# Mutations in a minibinder against an Actinocorallia acyl carrier protein

The serine of an Asp-Ser-Leu motif, which in acyl carrier proteins typically bears the phosphopantetheine arm, marks one edge of this site. The target is an acyl carrier protein from Actinocorallia, possibly a single domain of it, and the binder is a helical protein of 77 residues.

Target sequence: MEAVLDRVNALVLKAVPELEPGFAAADSFADVLGVDSLSVVEIMTNVEKEFGFDFEDAEIAHVQNVQDILDAILSRQ

Starting binder: PSRAERRELGREVLREADALFASVKERLAGRDPEARREAREDLVLQYRRLRRDGEEYGLTQAEIDAFKRRAQEILRQ

In silico complex, binder last:
Amino acid sequence: MEAVLDRVNALVLKAVPELEPGFAAADSFADVLGVDSLSVVEIMTNVEKEFGFDFEDAEIAHVQNVQDILDAILSRQ
Amino acid sequence: PSRAERRELGREVLREADALFASVKERLAGRDPEARREAREDLVLQYRRLRRDGEEYGLTQAEIDAFKRRAQEILRQ
Repeated sequence: MEAVLDRVNALVLKAVPELEPGFAAADSFADVLGVDSLSVVEIMTNVEKEFGFDFEDAEIAHVQNVQDILDAILSRQ
Repeated sequence: PSRAERRELGREVLREADALFASVKERLAGRDPEARREAREDLVLQYRRLRRDGEEYGLTQAEIDAFKRRAQEILRQ
């Protein structure tokens, strides 16, 4: 079990509690999960607080799914 | 900064938010796709700024959440 993935998924559900659990890391926030861009910002700022780093503006603009968030976290570890 | 300075910063941020909302509504009503894209991006990045720094500016969590809701409504049109 991927501990980082579990932590990110929990932050997603914290920001978007109406979302069904069990979504895939590759599922698009906008196209598959129906998560609006402001909620994605909320998810990403929750990630910043949890993992102790700041996303670049370009990362905020281009994140599409949980996998993108994971890649950004892992690039900093 | 003093308590009074924080409250004044918070009031200025809220006035800037109102001006931003008005500007975004005007740009979204227009026909220029790039101006519309930039307007949406401006709302997203301002919300990120408020999520990261809003309490330092003397904003309450309720005020930050209200910004999110107004921005979501505008982006839905």

All structures are predicted, and every outcome is computed from their interfaces rather than measured.

The binder initially engages through helices 2 and 3. Its Tyr47, Lys68, Gln72 and Leu75 surround target Leu38, while its Leu45 and Arg48 meet target Ile60. Binder Arg48, Arg51 and Arg52 pair with acidic target residues. Each round mutates the incumbent, the best design so far, and is compared with it.

## Round 1: R48H

Scoring places R48H above the starting design in predicted binding. Binder Arg48, on helix 2, forms salt bridges with target Glu48 and Asp57 and a hydrogen bond to the Phe55 backbone. Histidine gives these up, but keeps contact with target Val41 and Ile60 and rests against Glu48, hydrogen-bonding to it. A compact polar ring may suit this partly hydrophobic spot better than a long charged chain. R48H is carried forward.

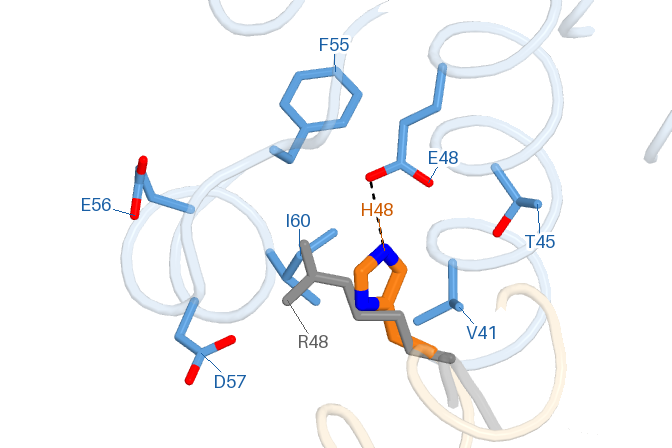
R48H near target Val41, Glu48, Asp57 and Ile60, with the old side chain gray, the new one orange and target residues blue. Each close-up shows one of several predicted models, with close polar atoms joined by dashes; the text goes by what most predictions agree on, which may be fewer bonds.

## Round 2: Y47M/R52K

With Y47M/R52K, the binder is predicted to bind less readily. On helix 2, Tyr47 touches target Leu38, Val41 and Glu42 and hydrogen-bonds to Glu42, whereas methionine reaches only Leu38. Binder Lys52 forms salt bridges with target Glu48 and Asp54, which arginine only grazes. The lost ring contacts may outweigh these gains, although the mutations are not separated. The incumbent stands.

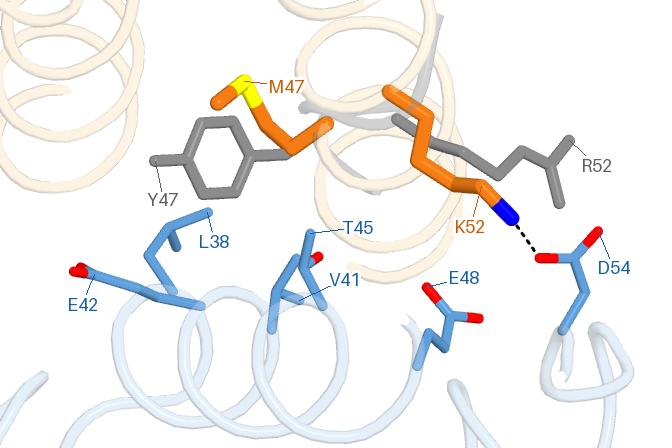
Y47M/R52K with target Leu38, Val41, Glu42, Glu48 and Asp54.

## Round 3: E41L/K68L

Predicted affinity after E41L/K68L is far lower, and the variant cannot be docked reliably. In the incumbent, binder Glu41 touches target Ala61, and Lys68 on helix 3 lies against target Leu38 while pairing with Glu42. Leucine cannot supply that salt bridge, a plausible cost, but either mutation could be responsible. Both are dropped.

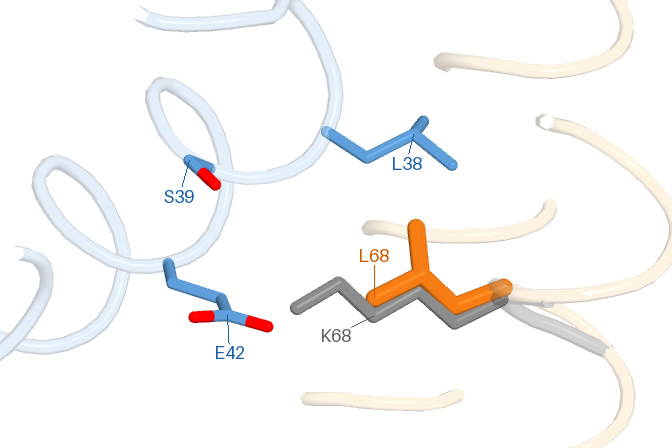
K68L, laid onto the incumbent's pose, with target Leu38, Ser39 and Glu42.

## Round 4: L45F

L45F ranks above the incumbent in modelled binding. Binder Leu45 contacts target Asp57 and Ile60, and phenylalanine extends this to Ala61, suggesting that the broader ring covers the patch more fully. Elsewhere, binder Val44 meets target Val41, and binder Arg51 and Lys68 gain hydrogen bonds to target Asn46 and Ser39, respectively. L45F joins R48H in the incumbent.

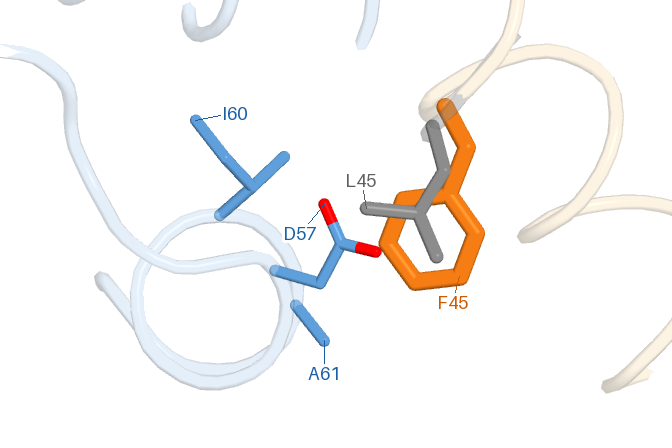
L45F beside target Asp57, Ile60 and Ala61.

## Round 5: H48R

Carrying H48R, the binder is expected to bind much less readily, and no dependable complex emerges. The reversion removes histidine's fit against target Val41, Glu48 and Ile60. Arginine is accommodated in the starting design, so the larger penalty here may reflect its new neighbor, binder Phe45. His48 stays.

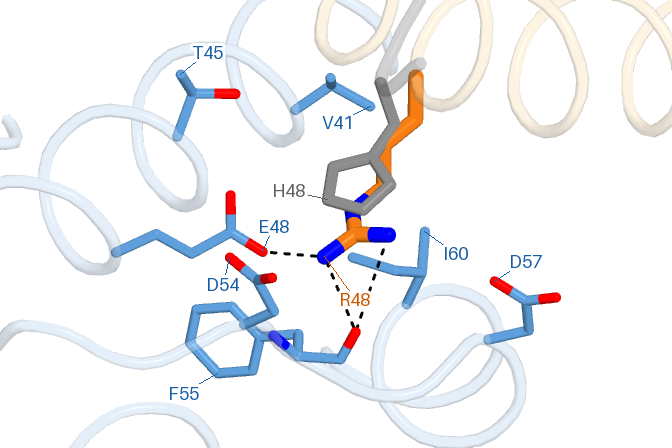
H48R near target Val41, Glu48, Asp57 and Ile60.

## Round 6: V24A

Computed affinity following V24A turns out far lower. Neither residue at this helix 1 position makes lasting contact with the target, yet binder Val44 loses its contact with target Val41, and binder Gln72 no longer rests against target Asp36. Valine may support the binder's fold, though the contacts do not establish a cause. Val24 is retained.

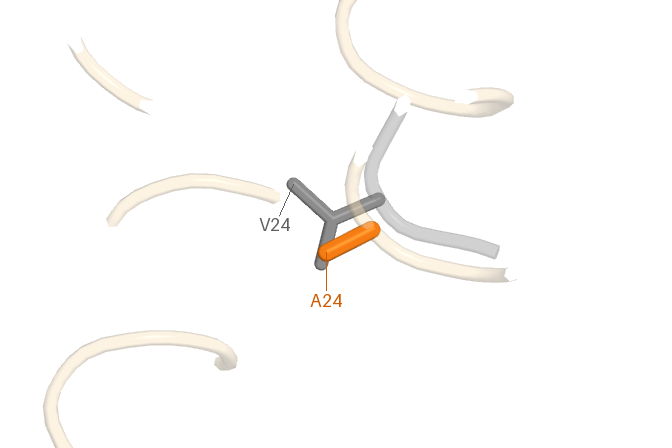
V24A, with the previous binder laid onto the new pose and no target residue close enough to draw.

## Round 7: Y47E

The prediction puts Y47E far below the incumbent, leaving its placement on the target uncertain. Binder Tyr47 covers target Leu38 and Val41. Glutamate would bring a negative charge to these hydrophobic residues, close to target Glu42, which probably makes it a poor match. It is discarded.

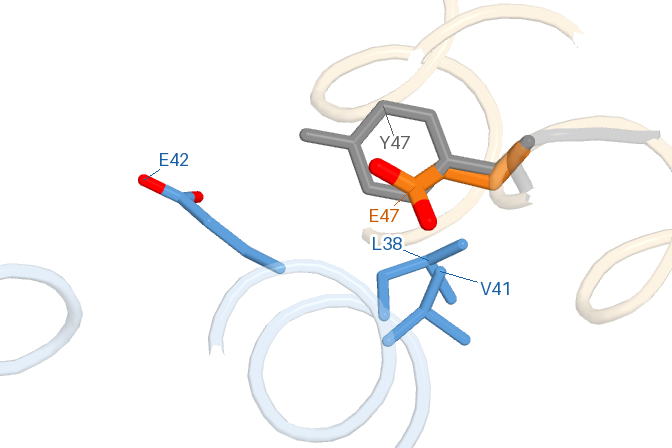
Y47E, laid onto the incumbent's pose, with target Leu38, Val41 and Glu42.

## Round 8: Y47R/H48N

With Y47R/H48N, the modelled binder engages far less readily and adopts a different pose. Binder Arg47 keeps target Leu38 and forms a salt bridge with Glu42, but loses Val41. Binder Asn48 hydrogen-bonds to target Glu42, abandoning Val41, Glu48 and Ile60. The new polar interactions apparently cannot replace the two rings. Neither mutation is kept.

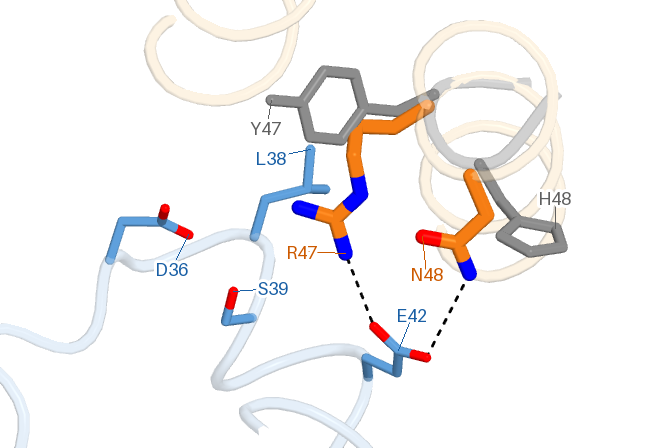
Y47R/H48N, with the previous binder laid onto the new pose, near target Asp36, Leu38, Ser39 and Glu42.

## Round 9: L43F

Affinity after L43F is predicted to be far lower, with no trustworthy binding geometry. Binder Leu43, on helix 2, only brushes target Leu38, so direct contacts explain little. A bulkier ring might disturb the packing of the binder's own helices. The incumbent is unchanged.

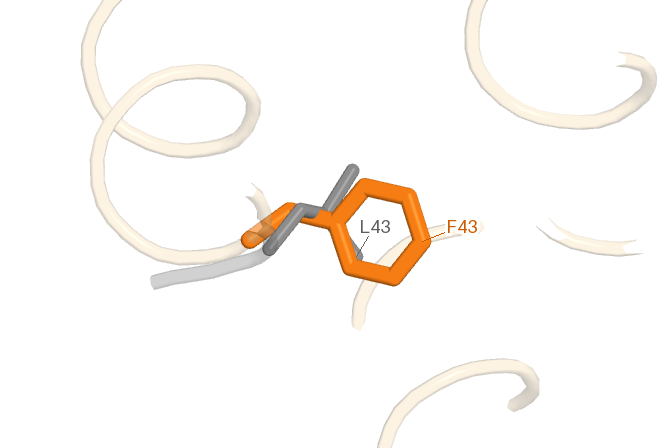
L43F, with no target residue near enough to draw.

## Round 10: E41R/Y47F

E41R/Y47F scores far below the incumbent in predicted binding and yields no reliable complex. Binder Glu41, which now only skims target Ala61, reverses its charge. Binder position 47 keeps a ring that could cover target Leu38 and Val41, but loses the hydroxyl able to hydrogen-bond to Glu42. The pairing leaves open whether phenylalanine alone is tolerated. Both are set aside.

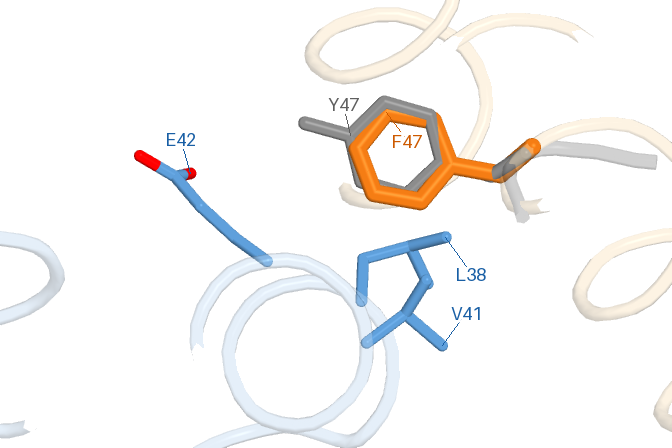
Y47F, laid onto the incumbent's pose, with target Leu38, Val41 and Glu42.

## Round 11: E41Y

With E41Y, the binder is expected to bind about as before. Tyrosine rests against target Ala61, which glutamate scarcely reaches. The added contact brings no clear benefit, perhaps because it lies at the rim of the interface. Binder Glu41 remains.

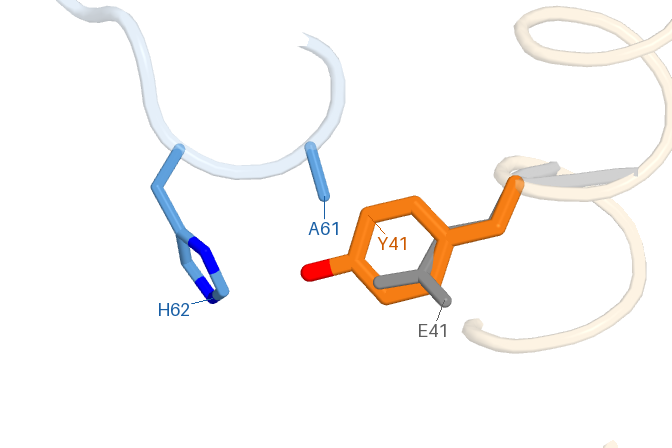
E41Y beside target Ala61 and His62.

## Round 12: R52H/A71I

Modelled affinity following R52H/A71I is far lower, and the binding mode is unresolved. In the incumbent, binder Arg52 contacts target Asp54, and Ala71 on helix 3 sits against target Leu38. Histidine may fall short of the aspartate, or branched isoleucine may crowd the leucine. Neither effect is isolated, and the pair is dropped.

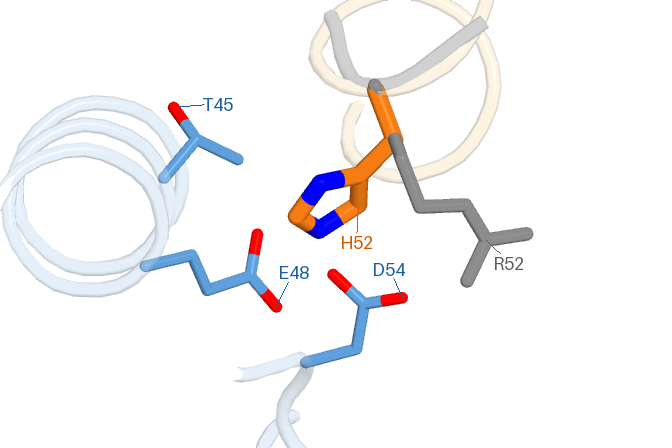
R52H, laid onto the incumbent's pose, with target Thr45, Glu48 and Asp54.

## Round 13: R51E/Q72H

Scoring places R51E/Q72H far beneath the incumbent, with no convincing predicted complex. Binder Arg51 lies along target Glu42 and Thr45 and hydrogen-bonds to Thr45 and Asn46, despite the nearby positive charge of Lys49. Glutamate could suit that lysine but would likely repel Glu42. Binder Gln72 touches target Leu38 and hydrogen-bonds to Asp36, a geometry histidine may not reproduce. Either loss could matter, and the incumbent stands.

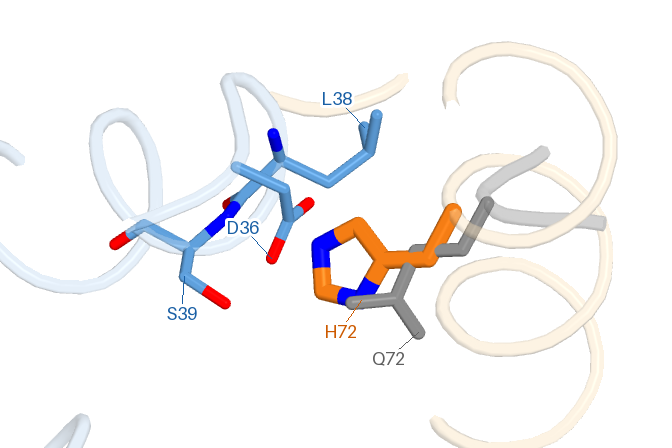
Q72H, laid onto the incumbent's pose, with target Asp36, Leu38 and Ser39.

## Round 14: Y47Q

Bearing Y47Q, the binder is predicted to bind far less readily. Glutamine still touches target Leu38 and Val41 and adds a hydrogen bond to the Leu38 backbone. However, binder His48 loses target Val41, and binder Arg51 loses its hydrogen bond to target Asn46. The tyrosine may therefore help seat its neighbors on helix 2, and it is retained.

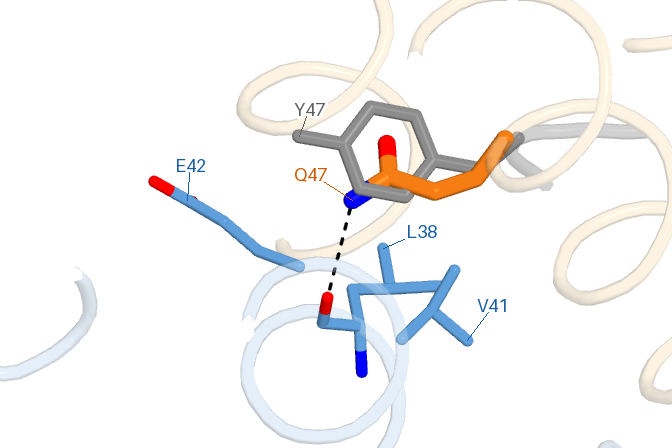
Y47Q with target Leu38, Val41 and Glu42.

## Round 15: L75A

Computed affinity after L75A is far lower, and the binder finds no well-defined position. Its Leu75, near the end of helix 3, makes only glancing contact with target Ser37 and Leu38. This hardly accounts for so large a loss, so an additional structural role is possible. Leu75 stays.

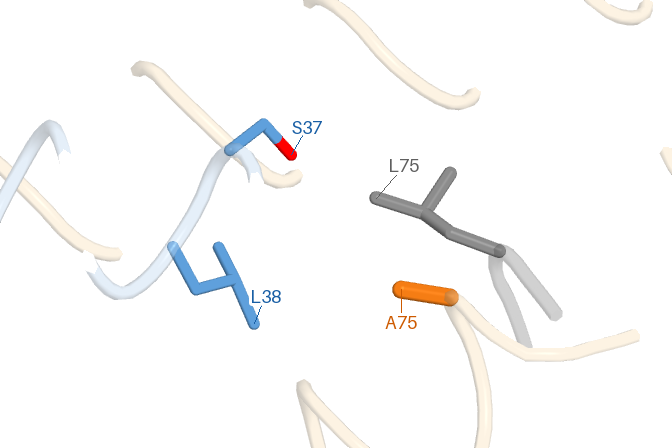
L75A near target Ser37 and Leu38.

## Round 16: Y47M

Y47M alone ranks far below the incumbent in predicted binding and cannot be placed with confidence. Methionine is hydrophobic, but lacks the flat ring that binder Tyr47 lays across target Leu38 and Val41. Together with the glutamate and glutamine results, this suggests that tyrosine's shape matters as well as its hydrophobicity. The mutation is discarded.

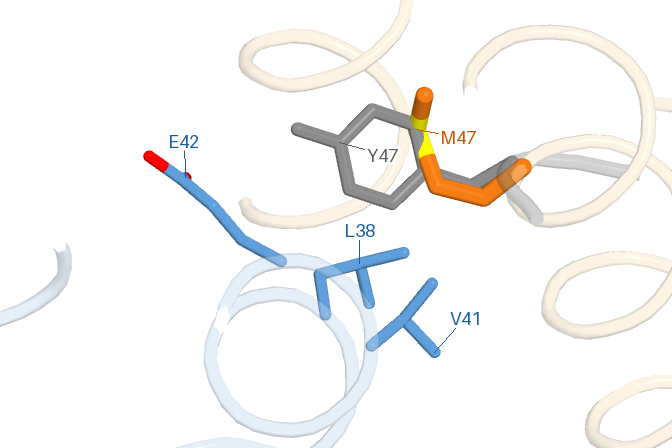
Y47M, laid onto the incumbent's pose, with target Leu38, Val41 and Glu42.

## Round 17: F45Y/H48Y

With F45Y/H48Y, the binder is expected to bind less readily. Binder Tyr48 keeps target Val41, Ile60 and the hydrogen bond to Glu48, and also touches Thr45. Binder Tyr45, however, has no persistent target contact, whereas phenylalanine covers Asp57, Ile60 and Ala61. Its hydroxyl or the enlarged neighbor may displace it from that patch. Neither mutation is adopted.

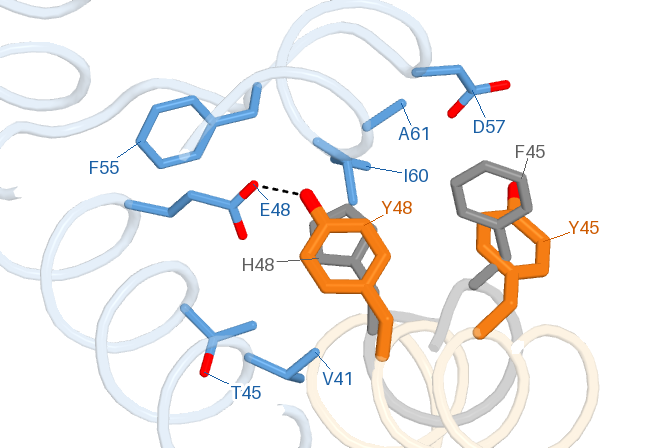
F45Y/H48Y with target Val41, Thr45, Glu48, Asp57, Ile60 and Ala61.

## Round 18: R37A/V44L

Predicted affinity following R37A/V44L turns out higher. Binder position 37 makes no sustained target contact as either residue. Binder Val44 reaches only target Val41, while the longer leucine also meets Ser37 and Leu38, and binder His48 shifts from target Val41 to Thr45. Fuller hydrophobic coverage is a plausible explanation, although R37A could contribute indirectly. Both mutations are carried forward.

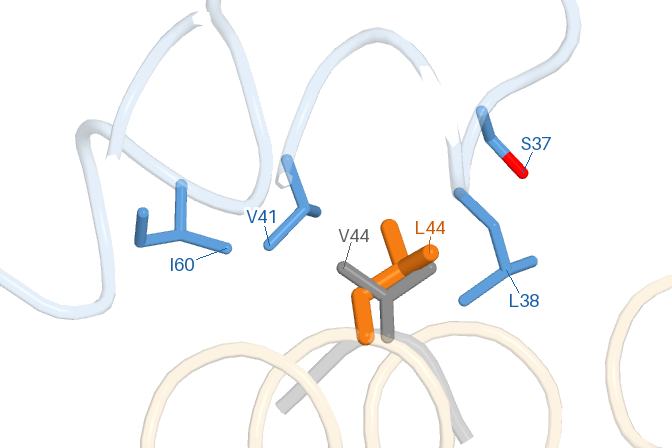
V44L with target Ser37, Leu38, Val41 and Ile60.

## The resulting design

The best design overall carries R37A/V44L/L45F/R48H. Its predicted binding is far better than that of the starting binder, and its interface is modelled with confidence.

Final binder: PSRAERRELGREVLREADALFASVKERLAGRDPEARAEAREDLLFQYHRLRRDGEEYGLTQAEIDAFKRRAQEILRQ

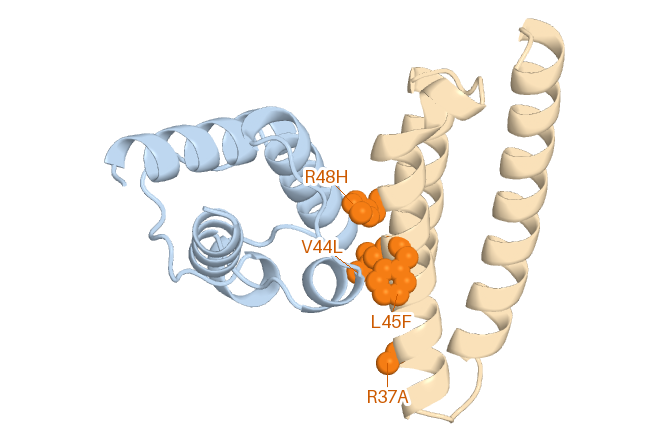
The whole final complex, with the target pale blue, the binder pale orange and side chains that differ from the start as orange spheres.

## What this target wants from a binder

The predictions favor close coverage of the target's hydrophobic residues by helix 2. Binder Leu44 and Tyr47 cover target Leu38 and Val41, with the tyrosine also hydrogen-bonding to Glu42. Binder Phe45 offers a nonpolar ring to target Ile60 and Ala61, and the compact His48 touches Ile60 while hydrogen-bonding to target Glu48.

Around this core, the models favor keeping positive side chains at binder positions 51 and 68 for target Glu42, glutamine at 72 for target Asp36, and a small residue at 71 beside target Leu38. These preferences are less certain, since each position is mutated only alongside another.

The predictions disfavor glutamate, glutamine or methionine at binder position 47 and arginine at 48, and extra salt bridges do not guarantee a gain. They also argue against shrinking binder Val24 or Leu75 or enlarging Leu43, even though these residues have little or no contact with the target.